A phenylalanine lies exposed on the β-sheet of the target, a nuclear transport factor 2 family protein from the Terrabacteria group. It sits at one end of a largely nonpolar surface, which a 64-residue minibinder covers with two helices joined by a loop.

Target sequence: MIDETMKTLTEELISRGTSYDIDFLKRVYADNLKFVRILPDNTVQILSKQDNIDFFQALKDSGAAPLNTAHTILFADSDGEAGTIVLKRRMSQGSQEQDFLFTITWKKRSENWQIVQEIVAVLSE

Starting binder: SKEEIENLREALKALRKVIRRIEKNRSKFPGFDEDAYDTFMKGLEKILERVEKKLEELEEEEEQ

Here is the predicted structure of the unmutated complex.
């Protein structure tokens, strides 16, 4: 059973992120966000909240088409104060489609949910 | 359900692979100190544990 809160939060993130809603991203990313991307060569990139905002801002400024929203939720649970979701997305990087594993940790702060950890790993092996 | 079990097995496989890749490549963790790495890995291990527990619960339900 997929936790409905984690599903709703994450699908809103996907919808607004893929359409470059910068103000939304500024609200949902925690200031102490730990964002990690793992590349096919196993290089690890650590990205700040600002690095992520800059990435989406650059895409918006370039007039890029909205990103692919297709996803498969593999796991989602929460206890009402913190939650975890694991999902797969198939996304393009340039001309190649790749599978990405996303794990997102949400925490509730002052009636609002924020992302405190996100891990994105390319699964092309 | 069968679909849920398949999704959890996929999640488990992917998480274990990611954890192994991070562990094998600890020296490539730019900007991480040892405390940050440990905190990050504990978070991943907790996610893995939650997936394992849920899969175990669903598999027991299907056997009965």
């Amino acid at each position: 059973m997929i936790d409905e809160t984690m599903k709703t939060l994450t699908e809103e993130l996907i919808s607004r992120g893929t359409s470059y809603d910068i103000d939304f991203l500024k609200r949902v990313y925690a200031d102490n966000l730990k964002f990690v991307r793992i590349l096919p060569d196993n290089t690890v990139q650590i990205l700040s909240k600002q690095d992520n905002i800059d990435f989406f801002q650059a895409l918006k400024d370039s007039g890029a088409a909205p990103l692919n929203t297709a996803h498969t939720i593999l796991f989602a649970d929460s206890d009402g104060e913190a939650g975890t979701i694991v999902l797969k997305r198939r996304m393009s990087q340039g001309s190649q489609e790749q599978d990405f594993l996303f794990t997102i940790t949400w925490k509730k702060r002052s009636e609002n949910w924020q992302i405190v950890q996100e891990i994105v790993a390319v699964l092309s092996e | 359900s069968k679909e849920e079990i398949e999704n959890l097995r996929e999640a488990l496989k992917a998480l274990r692979k990611v954890i192994r890749r991070i562990e094998k490549n600890r020296s490539k963790f730019p900007g991480f100190d040892e405390d940050a790495y440990d905190t990050f890995m504990k978070g991943l291990e907790k996610i893995l544990e939650r997936v394992e527990k849920k899969l175990e619960e669903l598999e027991e339900e299907e056997e009965q």

All structures here are predicted, and each effect comes from comparing computed interfaces, so nothing is measured. Each variant makes one replacement in the baseline, meaning the best binder up to that point.

## K54R

When K54R is introduced in helix 2, the complex with the target is predicted to be weaker. The lysine only grazes target M1 and F75, the exposed phenylalanine, whereas the arginine rests against the F75 ring. The charge is unchanged and the contact is closer, so the contacts do not explain the drop. The starting binder remains the baseline.

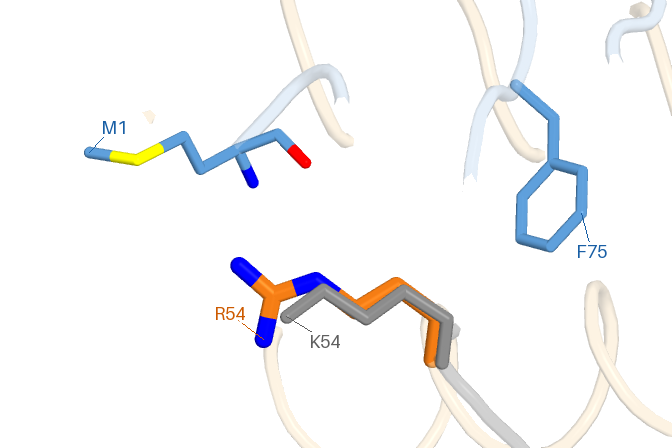
K54R beside target M1 and F75, with the old side chain in gray, the new one in orange and target residues in blue. Each close-up shows one of several predicted models, with close polar atoms joined by dashes; the discussion ignores those that don't recur across predictions.

## A11V

If the binder takes on A11V, its modelled engagement with the target will likely be greatly impaired. A11, in helix 1, lies against target L74, and with valine there the binder can no longer be placed reliably. The helix probably runs so close to the sheet that a methyl group fits and a branched side chain does not. Alanine stays.

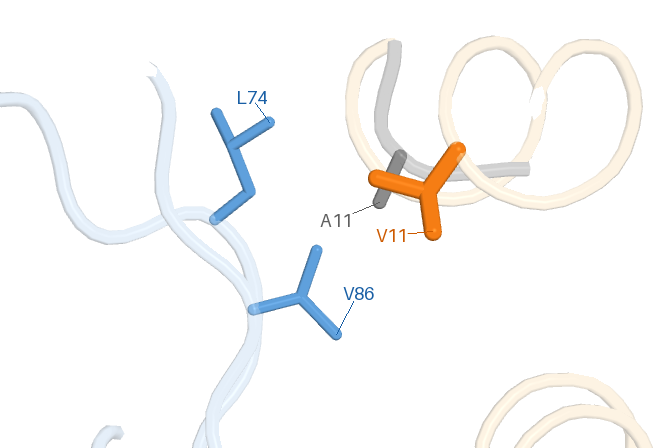
A11V with target L74 and V86.

## R21Y

The R21Y variant is predicted to bind less strongly. From helix 1, R21 hydrogen-bonds to target N42 and to the backbone of target L39 and V122. The tyrosine variant has no dependable binding geometry. A rigid ring with one hydroxyl presumably cannot stand in for a long side chain that donates hydrogen bonds in several directions, and the replacement is dropped.

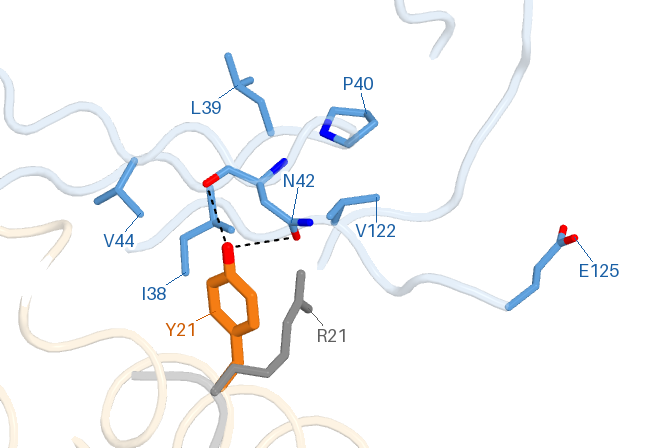
R21Y among target I38, L39, P40, N42, V44, V122 and E125.

## G31A

Our model suggests that G31A enhances recognition of the target. Neither glycine nor alanine at this loop position keeps a contact with the target, so the changes appear elsewhere. Binder V18 now meets target L101, and binder K28 hydrogen-bonds to the backbone of target N42. Binder R21 settles against target I38 while giving up its bond to the L39 backbone.

Alanine allows fewer backbone conformations than glycine, which may steady the loop and help seat helix 1. G31A joins the baseline.

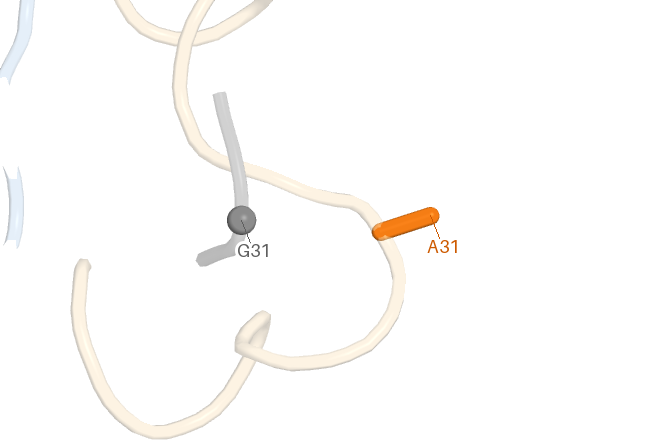
G31A with the old binder laid onto the new pose, and no target residue near enough to show.

## R21H

When R21H is introduced, the predicted complex is much weaker. In the baseline, the arginine lies along target I38 and V122 and hydrogen-bonds to N42 and to the backbone of V122 and S124. With histidine, the binder's placement becomes uncertain. As with tyrosine, the likely problem is that a ring lacks arginine's flexible reach and spread of donors. R21 is retained.

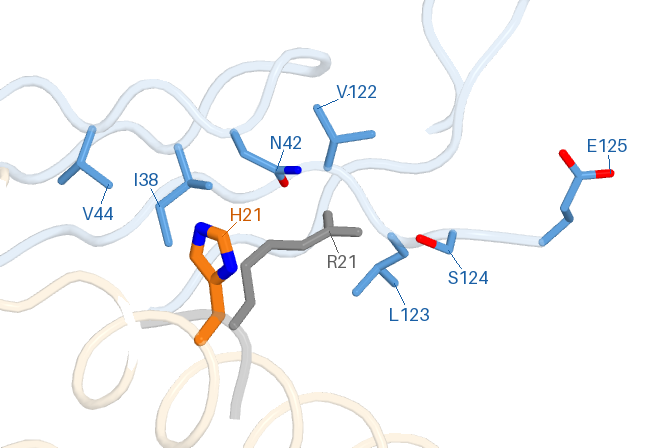
R21H with target I38, N42, V44 and the stretch from V122 to E125.

## V51I

If the binder takes on V51I in helix 2, its engagement is expected to be impaired. Both side chains touch target F75. Farther away, however, binder V18 leaves target L101, and binder K28 loses its hold on target N42 and V44. The extra carbon may nudge the helices enough to loosen these distant contacts. The baseline keeps valine.

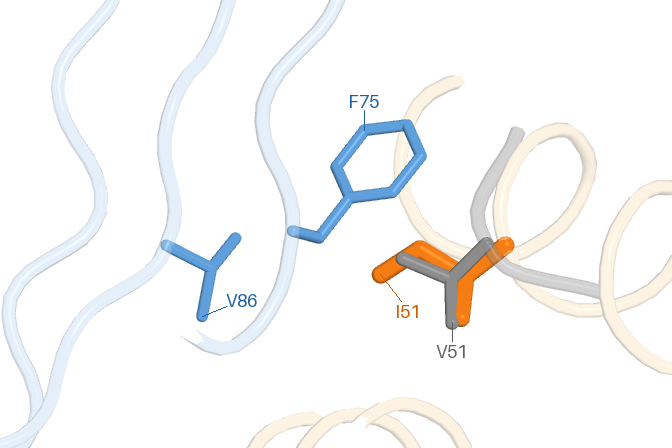
V51I next to target F75 and V86.

## T39E

The T39E variant probably binds far less strongly, according to the prediction. T39, in helix 2, only skims target K34 and Q117, while the glutamate forms a salt bridge with K34. At the same time, binder L15 and V18 come away from target L101, and binder R21 from target I38. An ion pair at the rim, where water competes for both charges, seems a poor trade for this nonpolar packing. T39E is not kept.

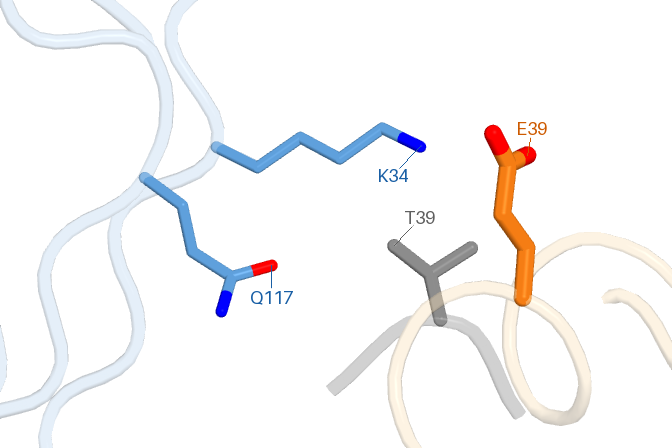
T39E near target K34 and Q117.

## L8F

Our model suggests that L8F, in helix 1, hinders recognition of the target. Phenylalanine leans on target F75 just as leucine does, and new contacts appear, including a salt bridge from binder K54 to target D77. Further along helix 1, though, A14, L15 and R21 lose contact with target L123, L101 and I38, respectively. The larger ring may tilt the helix away from the sheet. Leucine stays.

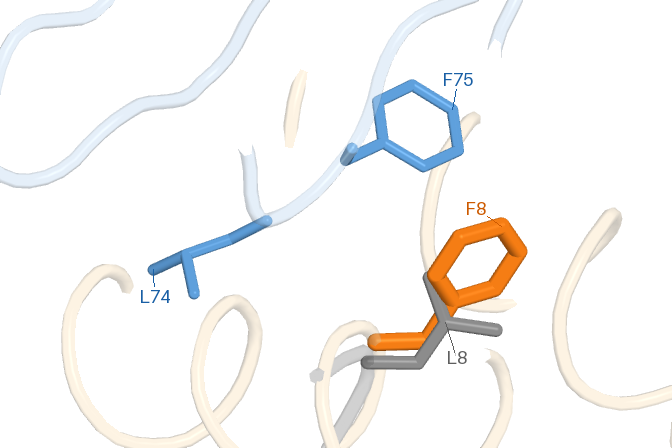
L8F alongside target L74 and F75.

## D33E

When D33E is introduced, the complex is computed to be tighter. This loop position has no lasting target contact with either acid. Elsewhere, binder E4 gains a contact with target M1, and binder R21 loses its hydrogen bond to the backbone of target V122. That exchange does not clearly explain the gain, though the longer side chain may suit the lead into helix 2. D33E is carried forward with G31A.

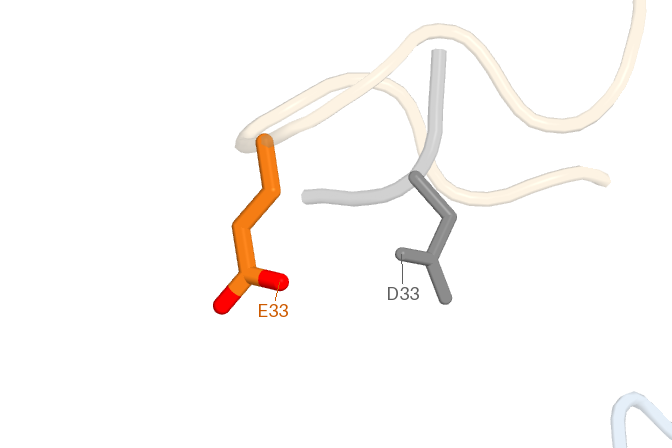
D33E with the old binder superposed on the new pose, and no target residue close enough to draw.

## N25F

If the binder takes on N25F, its predicted engagement is severely impaired. N25, late in helix 1, both touches and hydrogen-bonds to target N42. Phenylalanine still touches that residue but cannot make the bond, and binder K28 also loses its bond to the N42 backbone. A new salt bridge from binder K17 to target E125 does not compensate. This spot appears to need a well-matched polar partner, and N25 is kept.

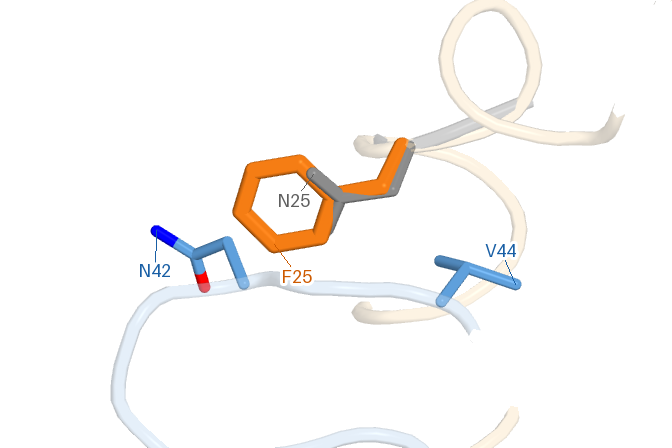
N25F with target N42 and V44.

## A11E

The A11E variant is expected to bind much less strongly. As with valine, replacing the alanine that faces target L74 leaves no trustworthy arrangement of the complex. Both results point to a lack of room, and glutamate would also bring a charge against a nonpolar surface. The baseline is unchanged.

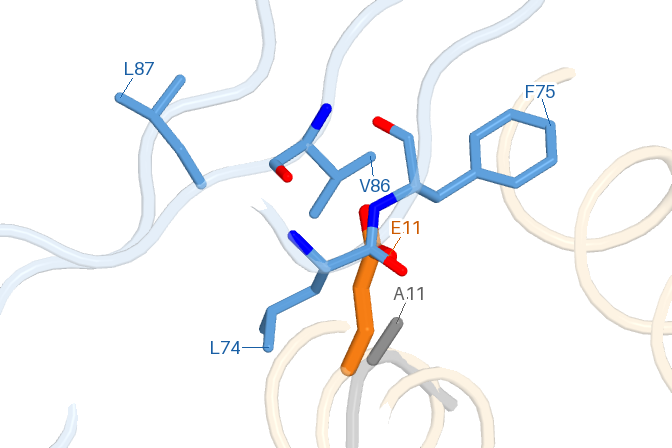
A11E, laid onto the earlier design's pose, with target L74, F75, V86 and L87.

## F40M

Our model suggests that F40M strongly hinders recognition of the target. F40, in helix 2, spans target K34, F35, V36, I46 and I119, whereas methionine reaches only V36 and I119. Helix 1 contacts also rearrange, with binder K17 leaving target L123 and binder R21 losing its bond to target S124. Methionine is hydrophobic too, but its thin, flexible chain apparently cannot cover this patch as a broad ring does. F40 stays.

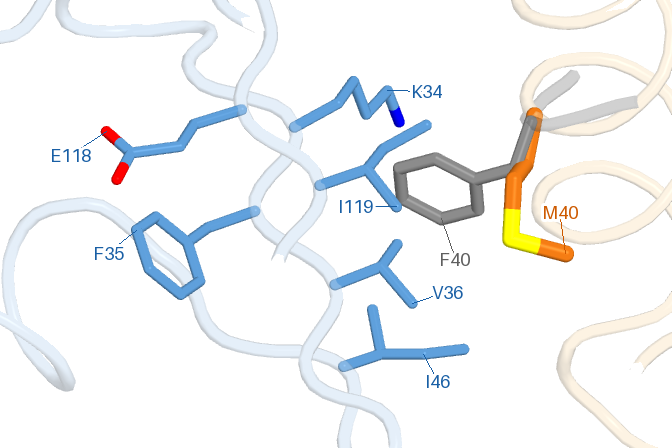
F40M among target K34, F35, V36, I46, E118 and I119.

## I47Y

When I47Y is introduced in helix 2, the modelled complex is far weaker. Isoleucine sits on target T84 and T103. Tyrosine instead contacts target F75 and hydrogen-bonds to the L74 backbone, and the whole binder shifts. Binder E4, N7 and L8 lose their contacts with target M1, L74 and F75. The ring is probably too large for the space over the threonines and displaces the start of helix 1. The replacement is discarded.

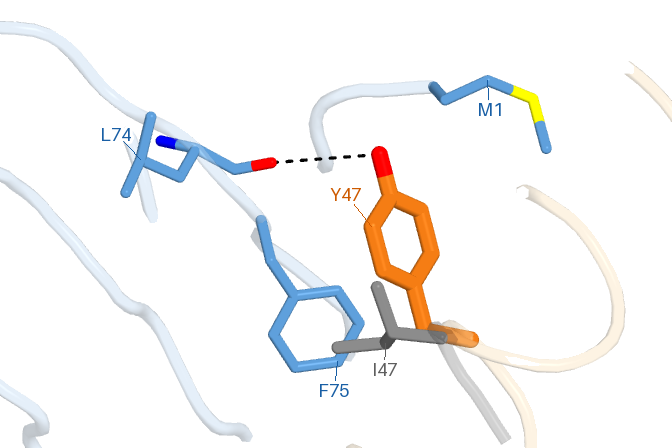
I47Y with target M1, L74 and F75, with the old binder laid onto the new pose.

## R50K

If the binder takes on R50K, its engagement is predicted to be enhanced. R50, in helix 2, lies against target F75, forms a salt bridge with D77 and hydrogen-bonds to T84. Lysine keeps only the F75 contact, so the contacts alone do not account for the improvement. Arginine's polar links may not repay the cost of ordering and desolvating its side chain. R50K enters the baseline alongside G31A and D33E.

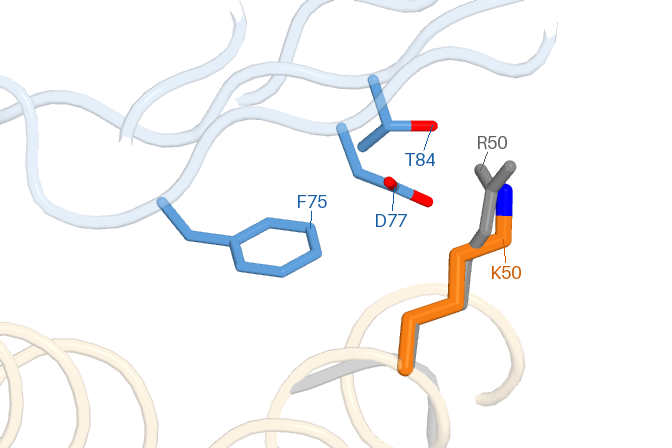
R50K beside target F75, D77 and T84.

## N25D

The N25D variant is computed to bind much less strongly. Aspartate keeps a hydrogen bond to target N42 but no longer nestles against it. Binder V18 also loses target L101, and binder R21 loses its packing against target V122 and its bond to the S124 backbone. Together with N25F, this suggests that the position needs a neutral amide, which can both donate and accept hydrogen bonds. Asparagine remains.

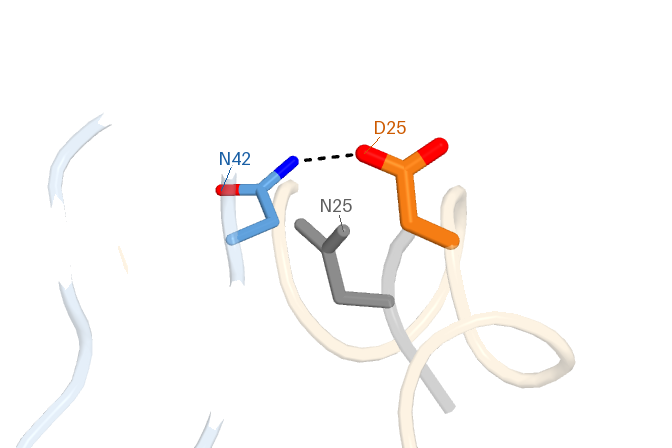
N25D opposite target N42.

## K54R on the updated baseline

Our model suggests that K54R, now added to G31A, D33E and R50K, leaves recognition of the target about the same. Here the lysine rests on target F75 and the arginine only brushes M1 and F75, the reverse of their behavior in the starting binder. The effect of this replacement evidently depends on the surrounding sequence, although arginine helps in neither setting. Lysine is kept.

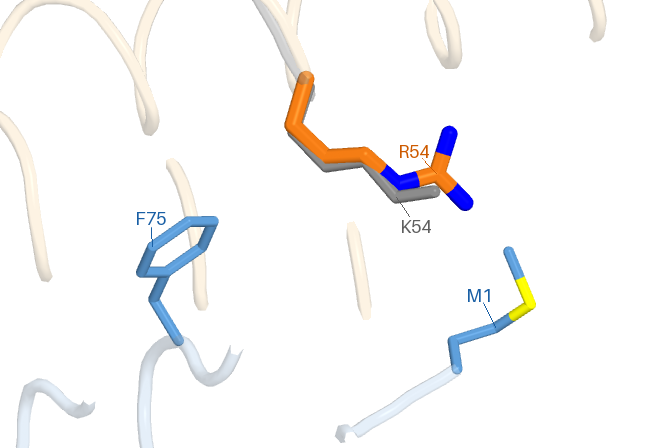
K54R with target M1 and F75.

## L44F

When L44F is introduced in helix 2, the complex is predicted to be much weaker. Both residues contact target I119, but helix 1 readjusts. Binder V18 leaves target L101, and binder R21 trades its packing against target V122 and its bond to S124 for backbone bonds to L39 and V122. The bulkier ring may prop the binder out of its close fit. L44 is retained.

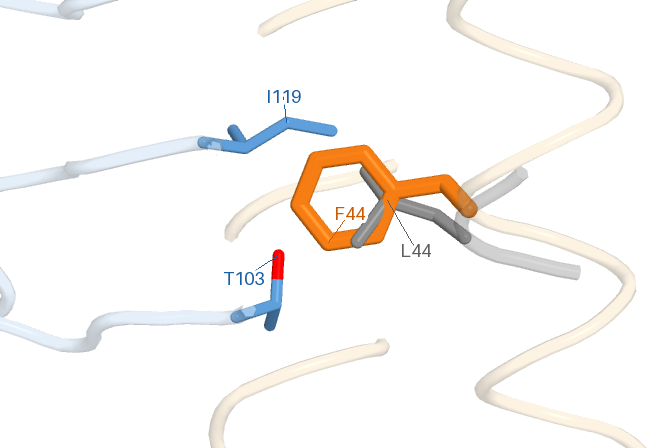
L44F near target T103 and I119.

## What the target wants

The best design carries G31A, D33E and R50K. It is predicted to bind far better than the starting binder, and its interface is modelled with confidence.

Final binder: SKEEIENLREALKALRKVIRRIEKNRSKFPAFEEDAYDTFMKGLEKILEKVEKKLEELEEEEEQ

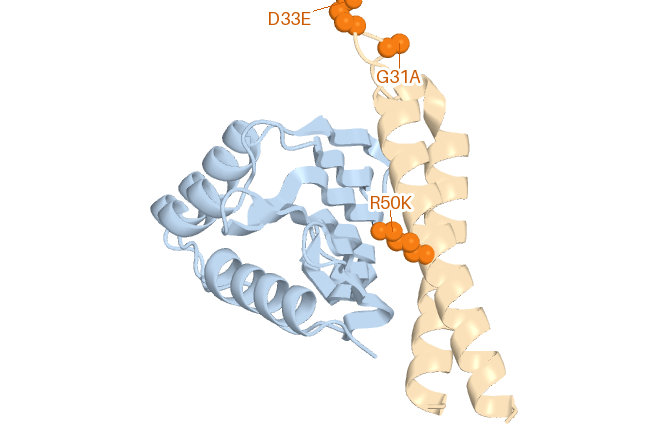
The whole final complex, with the target in pale blue, the binder in pale orange and the side chains that differ from the start as orange spheres.

The predictions favor a closely fitted nonpolar face against the target's sheet. In helix 1, that means a side chain as small as A11 over target L74, with A14, L15 and V18 around target L101. In helix 2, it means the aromatic F40 across the patch around target V36, and the aliphatic L44 and I47 over target I119, T84 and T103. Target F75 is best surrounded by binder L8 and V51 together with the lysines K50 and K54.

At the polar end of the site, the predictions favor binder R21, which reaches target N42 and nearby backbone, and the neutral amide of binder N25 against N42. In the binder's loop, A31 and E33 are preferred even though neither holds a target contact.

The changes to avoid are extra bulk at binder positions 8, 11, 44, 47 and 51, a slimmer side chain at 40, rings at 21 or 25, and acids at 11, 25 or 39. In these models, a new salt bridge or hydrogen bond generally does not make up for lost packing along helix 1.